The binder covers two exposed strand edges of its target, together with the largely hydrophobic surface between them and the loops at either end. The target is the IPT/TIG domain of BACOVA_02650 from Bacteroides ovatus, and the binder is a 93-residue miniprotein.

Target sequence: PYITRISATYPIKPGDQMTVIGGNFYEVQAVYLSTEQPAKDGTRPVDVQEITNYEVNNKYSQITLTAPA

Starting binder: QSISIFIESNGINLAIHFDDNGKLIDPNVGKPPISPDKPIKYKTYIFKEDKKKDIVTATIIDYEIDKNGNLKELKRETKTMKKDDVKEFLKKQ

Predicted starting complex, target first:
Amino acid sequence: PYITRISATYPIKPGDQMTVIGGNFYEVQAVYLSTEQPAKDGTRPVDVQEITNYEVNNKYSQITLTAPA
Amino acid sequence: QSISIFIESNGINLAIHFDDNGKLIDPNVGKPPISPDKPIKYKTYIFKEDKKKDIVTATIIDYEIDKNGNLKELKRETKTMKKDDVKEFLKKQ
Repeated sequence: PYITRISATYPIKPGDQMTVIGGNFYEVQAVYLSTEQPAKDGTRPVDVQEITNYEVNNKYSQITLTAPA
Repeated sequence: QSISIFIESNGINLAIHFDDNGKLIDPNVGKPPISPDKPIKYKTYIFKEDKKKDIVTATIIDYEIDKNGNLKELKRETKTMKKDDVKEFLKKQ
């Protein structure tokens, strides 16, 4: 899988729609969102919100999600 | 403020981080291995579409993560390609 860009209205507010655009989004197992940047080693921050209501399009090229509260 | 999105897809971990203006900082970060006694080199790809020309600009950044976890940019280069070529480009990486 790969990511090419994010489509969203900035700054992101709770309830805003966001679309991750890329490809080969097969077998999406989890999506998390955080207001913290990734750790320097790429480790997920402690302050993450799991997004369970995401949708992957039928071409496996987009993931749509709603920003949590 | 900034936002990170973490995606687990087909056993691959992806992370994307962007600032308050939507500038992508590290769109394809997986978890790099860290050795406390030696630096690790790491490569990041930032893709930006030029809607006027139907092209994508890929910014390729070489980073070094030192033994303390500090990130240092070593090299930055830019390549342009058609939107349809991005998938093939990534396969070669």

All structures and binding effects here come from computation rather than experiment. Each step makes changes to the incumbent, the best binder so far, and is judged against it.

Claim: the Lys43→Ile, Ile46→Phe variant is a better binder than the starting design. Agree or disagree?

Result: Agree, it is predicted to bind better, and it becomes the incumbent. The starting design cannot be placed reliably on the target. Now, on the binder's third strand, Ile43 forms a backbone hydrogen bond with target Thr4, while Phe46 rests against target Ala8 and Tyr10. An aromatic ring plausibly suits that tyrosine, but this step cannot separate the two changes.

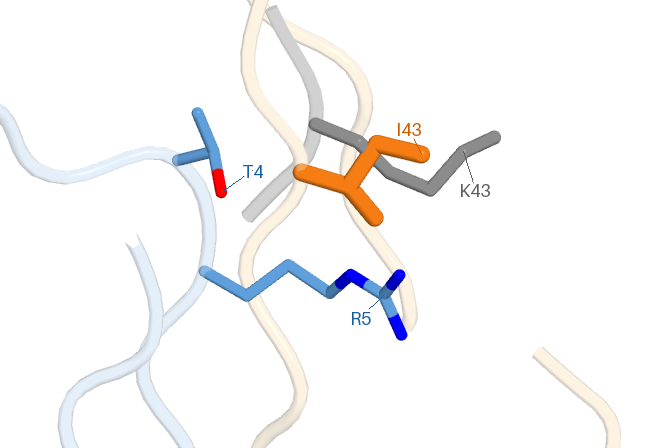
Lys43→Ile near target Thr4 and Arg5, with the old binder overlaid on the new pose (old side chain gray, new one orange, target residues blue). Each close-up shows one of several predicted models, with close polar atoms joined by dashes; the discussion ignores those that don't recur across predictions.

Does the Ile3→Ser, Phe6→Leu, Glu8→Ser variant lose affinity for the target?

Result: Yes, predicted affinity falls sharply. In the incumbent's first strand, Ile3 touches target Ile12 and Met18, Phe6 lies among target Tyr32, Pro38, Arg44 and Pro45, and Glu8 pairs with the backbone of target Gln29 and Ala30. The variant has no dependable pose, perhaps because shrinking all three side chains removes too much packing.

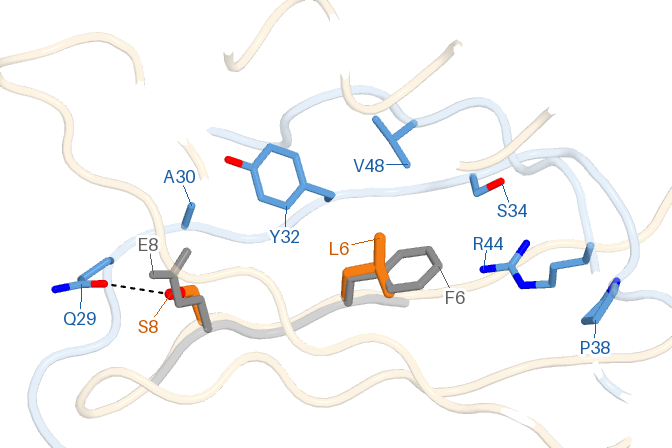
Phe6→Leu and Glu8→Ser, with target Gln29, Ala30, Tyr32, Pro38 and Arg44.

Might the His17→Val variant be expected to bind more poorly?

Result: No; it is expected to bind better, and the change is kept. Both residues, on the binder's second strand, touch target Gln37 and Pro38, so local contacts explain little. Valine's preference for strands may help. Elsewhere, binder Ile3 gains contact with target Tyr10.

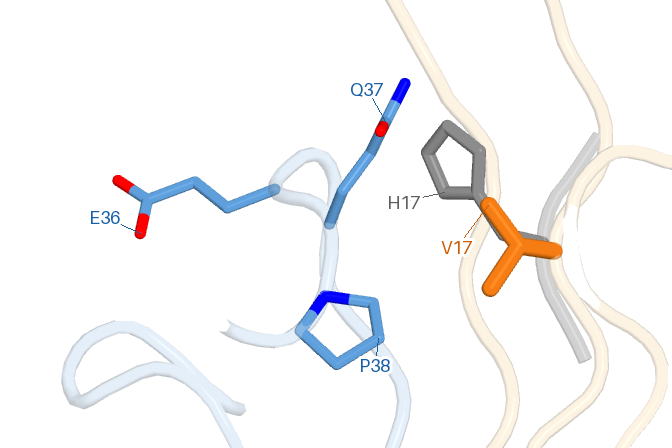
His17→Val beside target Glu36, Gln37 and Pro38.

Say we put Ser4→Thr, Phe6→Met and Lys48→Val into the binder. Gain, loss, or no real change?

Result: A predicted loss, so the incumbent stays. Thr4 keeps the hydrogen bonds to target Ser34 and Glu36, and Met6 trades target Pro38 for Val48. On the third strand, Lys48 lies against target Tyr10, which the shorter valine only grazes. Losing that reach may matter, though no change is tested alone.

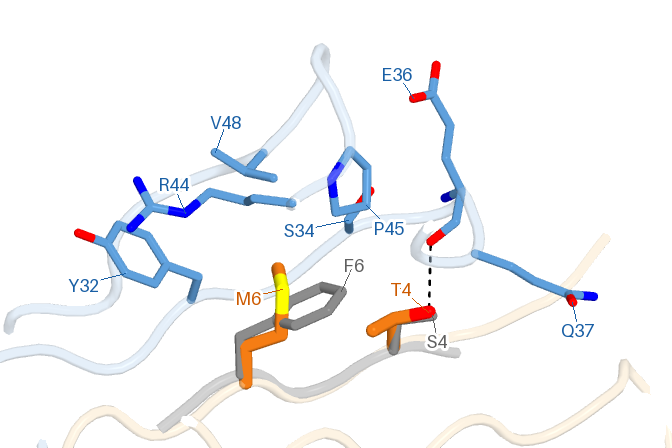
Phe6→Met and Ser4→Thr, with target Tyr32, Ser34, Glu36, Arg44 and Val48.

Do Ser2→Asn and Ile5→Leu compromise binding?

Result: No, modelled binding is about the same, and the incumbent stands. In the binder's opening loop, position 2 exchanges a backbone hydrogen bond with target Thr35 for contact with target Gln37. On the first strand, Leu5 still meets target Leu33 but leaves target Met18, which binder Phe18 picks up. These shifts may cancel.

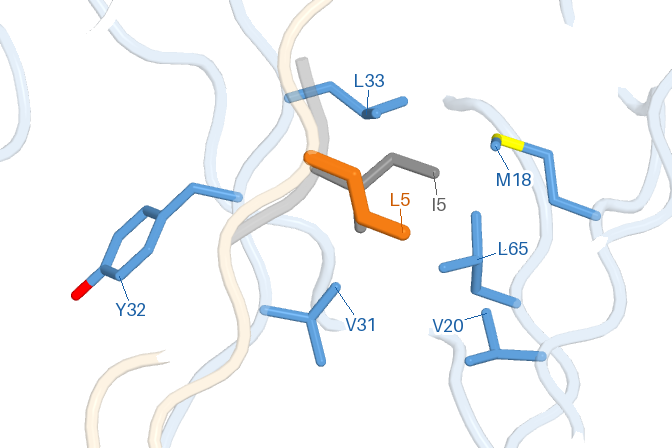
Ile5→Leu among target Met18, Val20, Val31 and Leu33.

Quick question: does Tyr45→Trp make the binder bind better?

Result: No, it is predicted to bind worse and is dropped. Either third-strand residue lies over target Arg5 and Ser7 and pairs with the backbone of target Ile6 and Ala8. The bulkier ring may disturb its neighbours, since binder Phe46 loses target Tyr10 and binder Leu90 loses target Ser7.

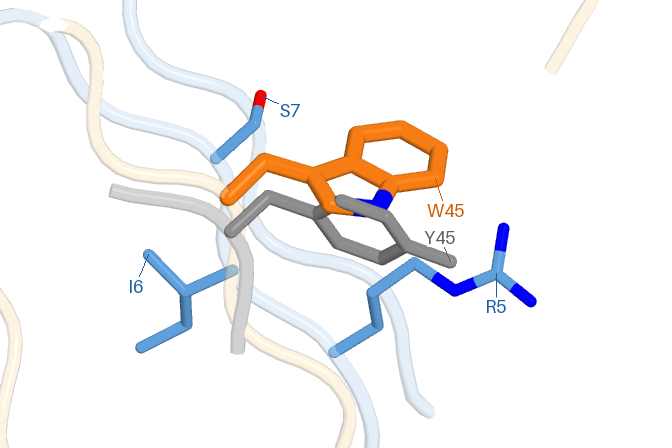
Tyr45→Trp beside target Arg5, Ile6 and Ser7.

Claim: the Phe6→Leu, Gly30→Gln variant is a better binder than the incumbent. Agree or disagree?

Result: Disagree; computed binding is slightly worse, and neither change is kept. Leu6 retains target Tyr32, Pro38 and Pro45 but misses Arg44. Binder position 30, in a loop, has no lasting target contact in either form. Aromatic rings pack well against arginine, so the missing ring could contribute.

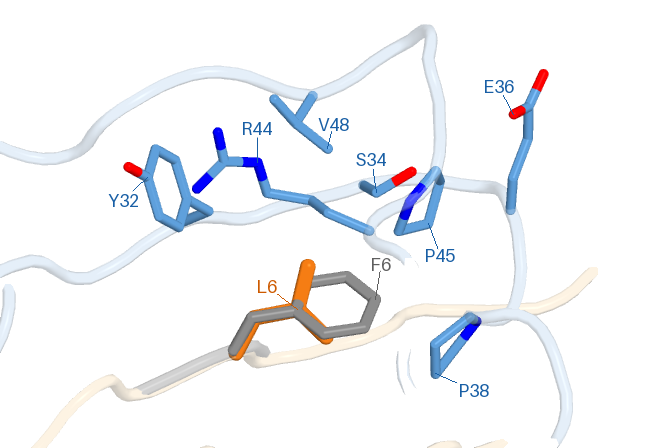
Phe6→Leu among target Tyr32, Pro38, Arg44 and Pro45.

Does the Ser4→Trp, Phe18→Trp, Gln93→Trp variant lose affinity?

Result: Yes, a large loss is predicted, and no reliable pose remains. In the incumbent, Ser4 hydrogen-bonds to target Ser34 and Glu36, second-strand Phe18 touches target Ile6, and terminal Gln93 just brushes target Arg5. Tryptophan probably crowds position 4 or 18, and it removes the serine hydroxyl, but the cause is not isolated.

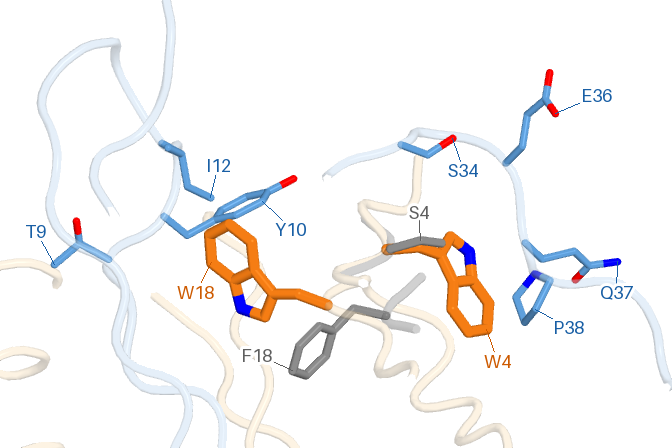
Ser4→Trp and Phe18→Trp, with target Tyr10, Ile12, Ser34 and Glu36.

Might the Ser2→Asn, Ile3→Leu, Lys41→Pro variant be expected to bind more poorly?

Result: No; it is predicted to bind far better and becomes the incumbent. Asn2 keeps the backbone bond to target Thr35, and Leu3 stays on target Tyr10 while leaving Ile12. Third-strand Pro41, like the lysine, hardly reaches the target. Binder Gln1 gains a backbone hydrogen bond to target Tyr10. These modest differences do not account for so large a gain; proline may help by restricting the backbone.

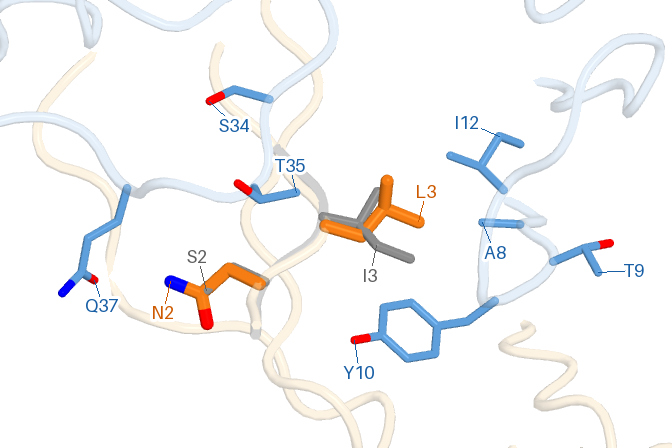
Ile3→Leu and Ser2→Asn, with target Tyr10, Ile12, Thr35 and Gln37.

Say we introduce Asn13→Glu, Asn28→Tyr and Phe46→Leu. Gain, loss, or no real change?

Result: A large predicted loss, so all three are discarded. Both asparagines scarcely meet the target, whereas second-strand Glu13 forms a salt bridge with target Arg44, and loop residue Tyr28 packs against and hydrogen-bonds to target Ile3. However, binder positions 46, 1 and 3 all lose their hold on target Tyr10, which may outweigh the new interactions.

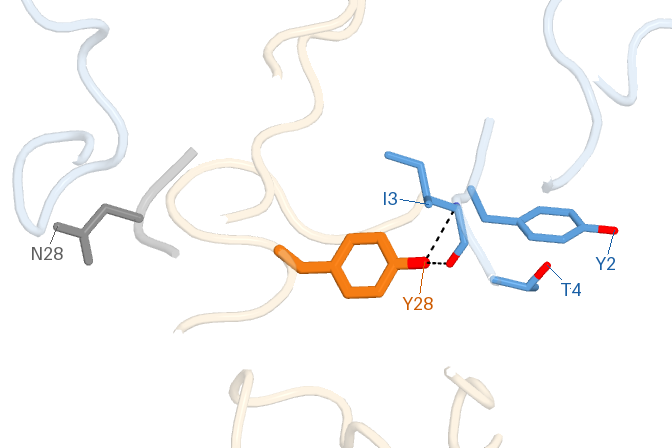
Asn28→Tyr near target Tyr2, Ile3 and Thr4, with the old binder overlaid on the new pose.

Do Tyr42→Phe and Ile43→Lys compromise binding?

Result: No, predicted binding is intact but no better, so the incumbent remains. On the third strand, Phe42 adds target Thr4 and Ile6 to the tyrosine's contact with target Ile3. Lys43 makes the same backbone bonds as isoleucine, to target Thr4 and Ile6. Position 43 seems to work through its backbone, suggesting that Phe46 matters more in the first step, although Phe42 could mask a cost.

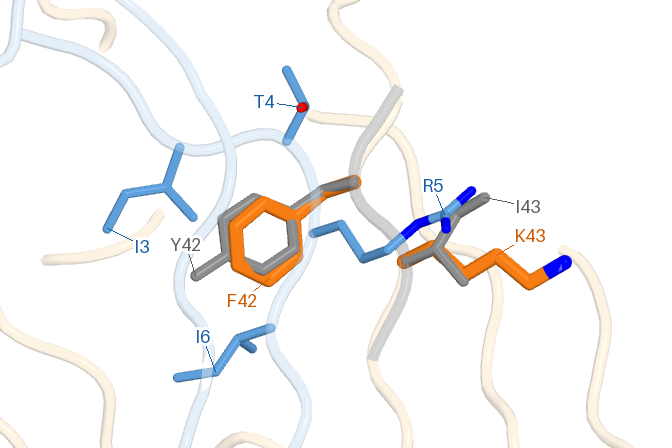
Tyr42→Phe and Ile43→Lys along target Ile3, Thr4, Arg5 and Ile6.

Quick question: does Ile12→Leu improve binding?

Result: No, modelled binding stays about the same, and the change is not kept. Both second-strand residues touch target Pro1, which apparently accepts either hydrophobic shape.

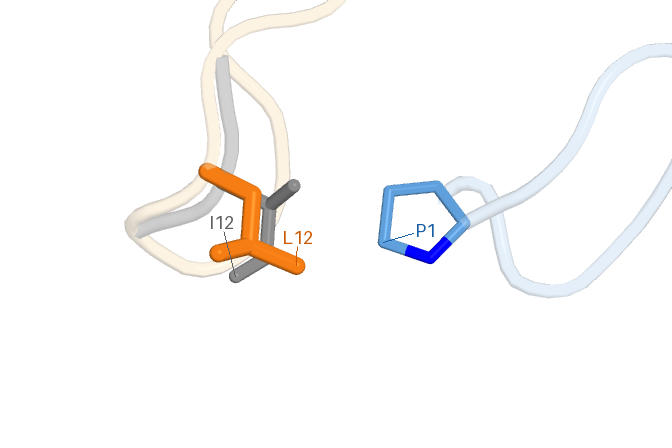
Ile12→Leu beside target Pro1.

Claim: the Leu3→Ile, Tyr42→Leu, Thr44→Val variant is a better binder than the incumbent. Agree or disagree?

Result: Disagree; it is predicted to be about equal, and the incumbent holds. Binder Ile3 touches target Ile12 as well as Tyr10, and Leu42 touches target Thr4 as well as Ile3. Val44 only skims target Ile6, where threonine packs. The tie suggests that leucine at position 3 is not the sole source of the earlier large gain.

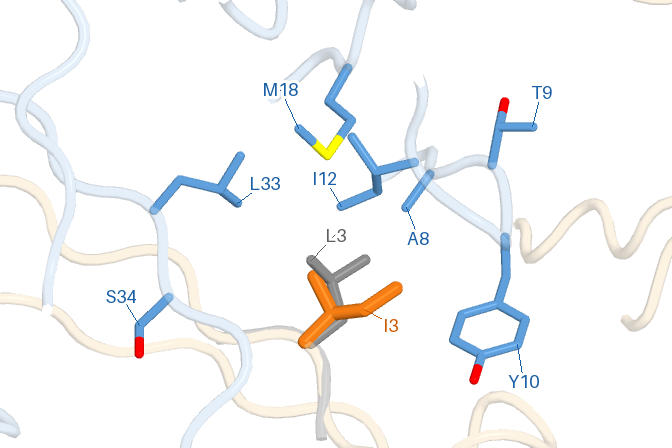
Leu3→Ile near target Tyr10, Ile12 and Met18.

Say we make Phe6→Ile alone. Gain, loss, or no real change?

Result: No real change is predicted, and Phe6 stays. Isoleucine keeps the backbone bond to target Tyr32 and packing against Tyr32 and Pro45, but gives up target Pro38 and Arg44. The ring and its arginine contact thus appear dispensable here, so they may not explain the earlier losses involving this position.

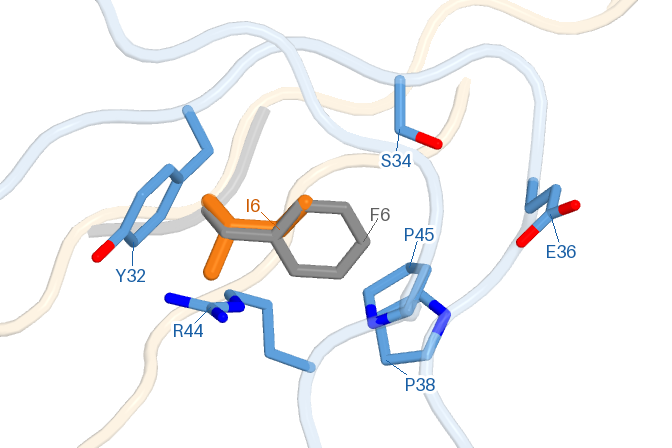
Phe6→Ile among target Tyr32, Pro38, Arg44 and Pro45.

The best design overall carries Ser2→Asn, Ile3→Leu, His17→Val, Lys41→Pro, Lys43→Ile and Ile46→Phe. It is predicted to bind far better than the start, with moderate confidence in its interface.

Final binder: QNLSIFIESNGINLAIVFDDNGKLIDPNVGKPPISPDKPIPYITYFFKEDKKKDIVTATIIDYEIDKNGNLKELKRETKTMKKDDVKEFLKKQ

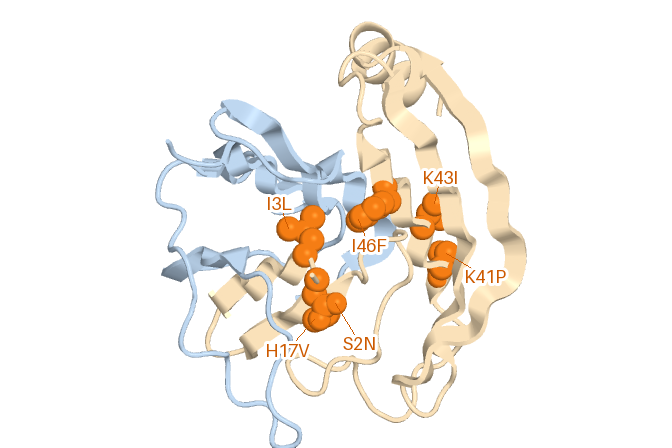
The final complex, with the target pale blue, the binder pale orange and side chains that differ from the start as orange spheres.

The predictions favor a binder that pairs backbone to backbone with both target edges: binder positions 2 to 10 along target Tyr26 to Thr35, and binder positions 43 to 49 along target Thr4 to Tyr10. Hydrophobic binder residues 5, 7, 14, 16 and 18 cover the surface between. They also favor surrounding target Tyr10, with phenylalanine at 46, leucine or isoleucine at 3 and probably a long side chain at 48.

Single changes support valine over histidine at 17, tyrosine over tryptophan at 45, phenylalanine or isoleucine at 6, and isoleucine or leucine at 12. Binder Asn2 and Pro41 are supported only in combination, and a small hydrogen-bonding serine appears to suit position 4. What the predictions advise against is crowding the interface with tryptophan, shrinking several first-strand side chains at once, and trading the contacts around target Tyr10 for new ones elsewhere.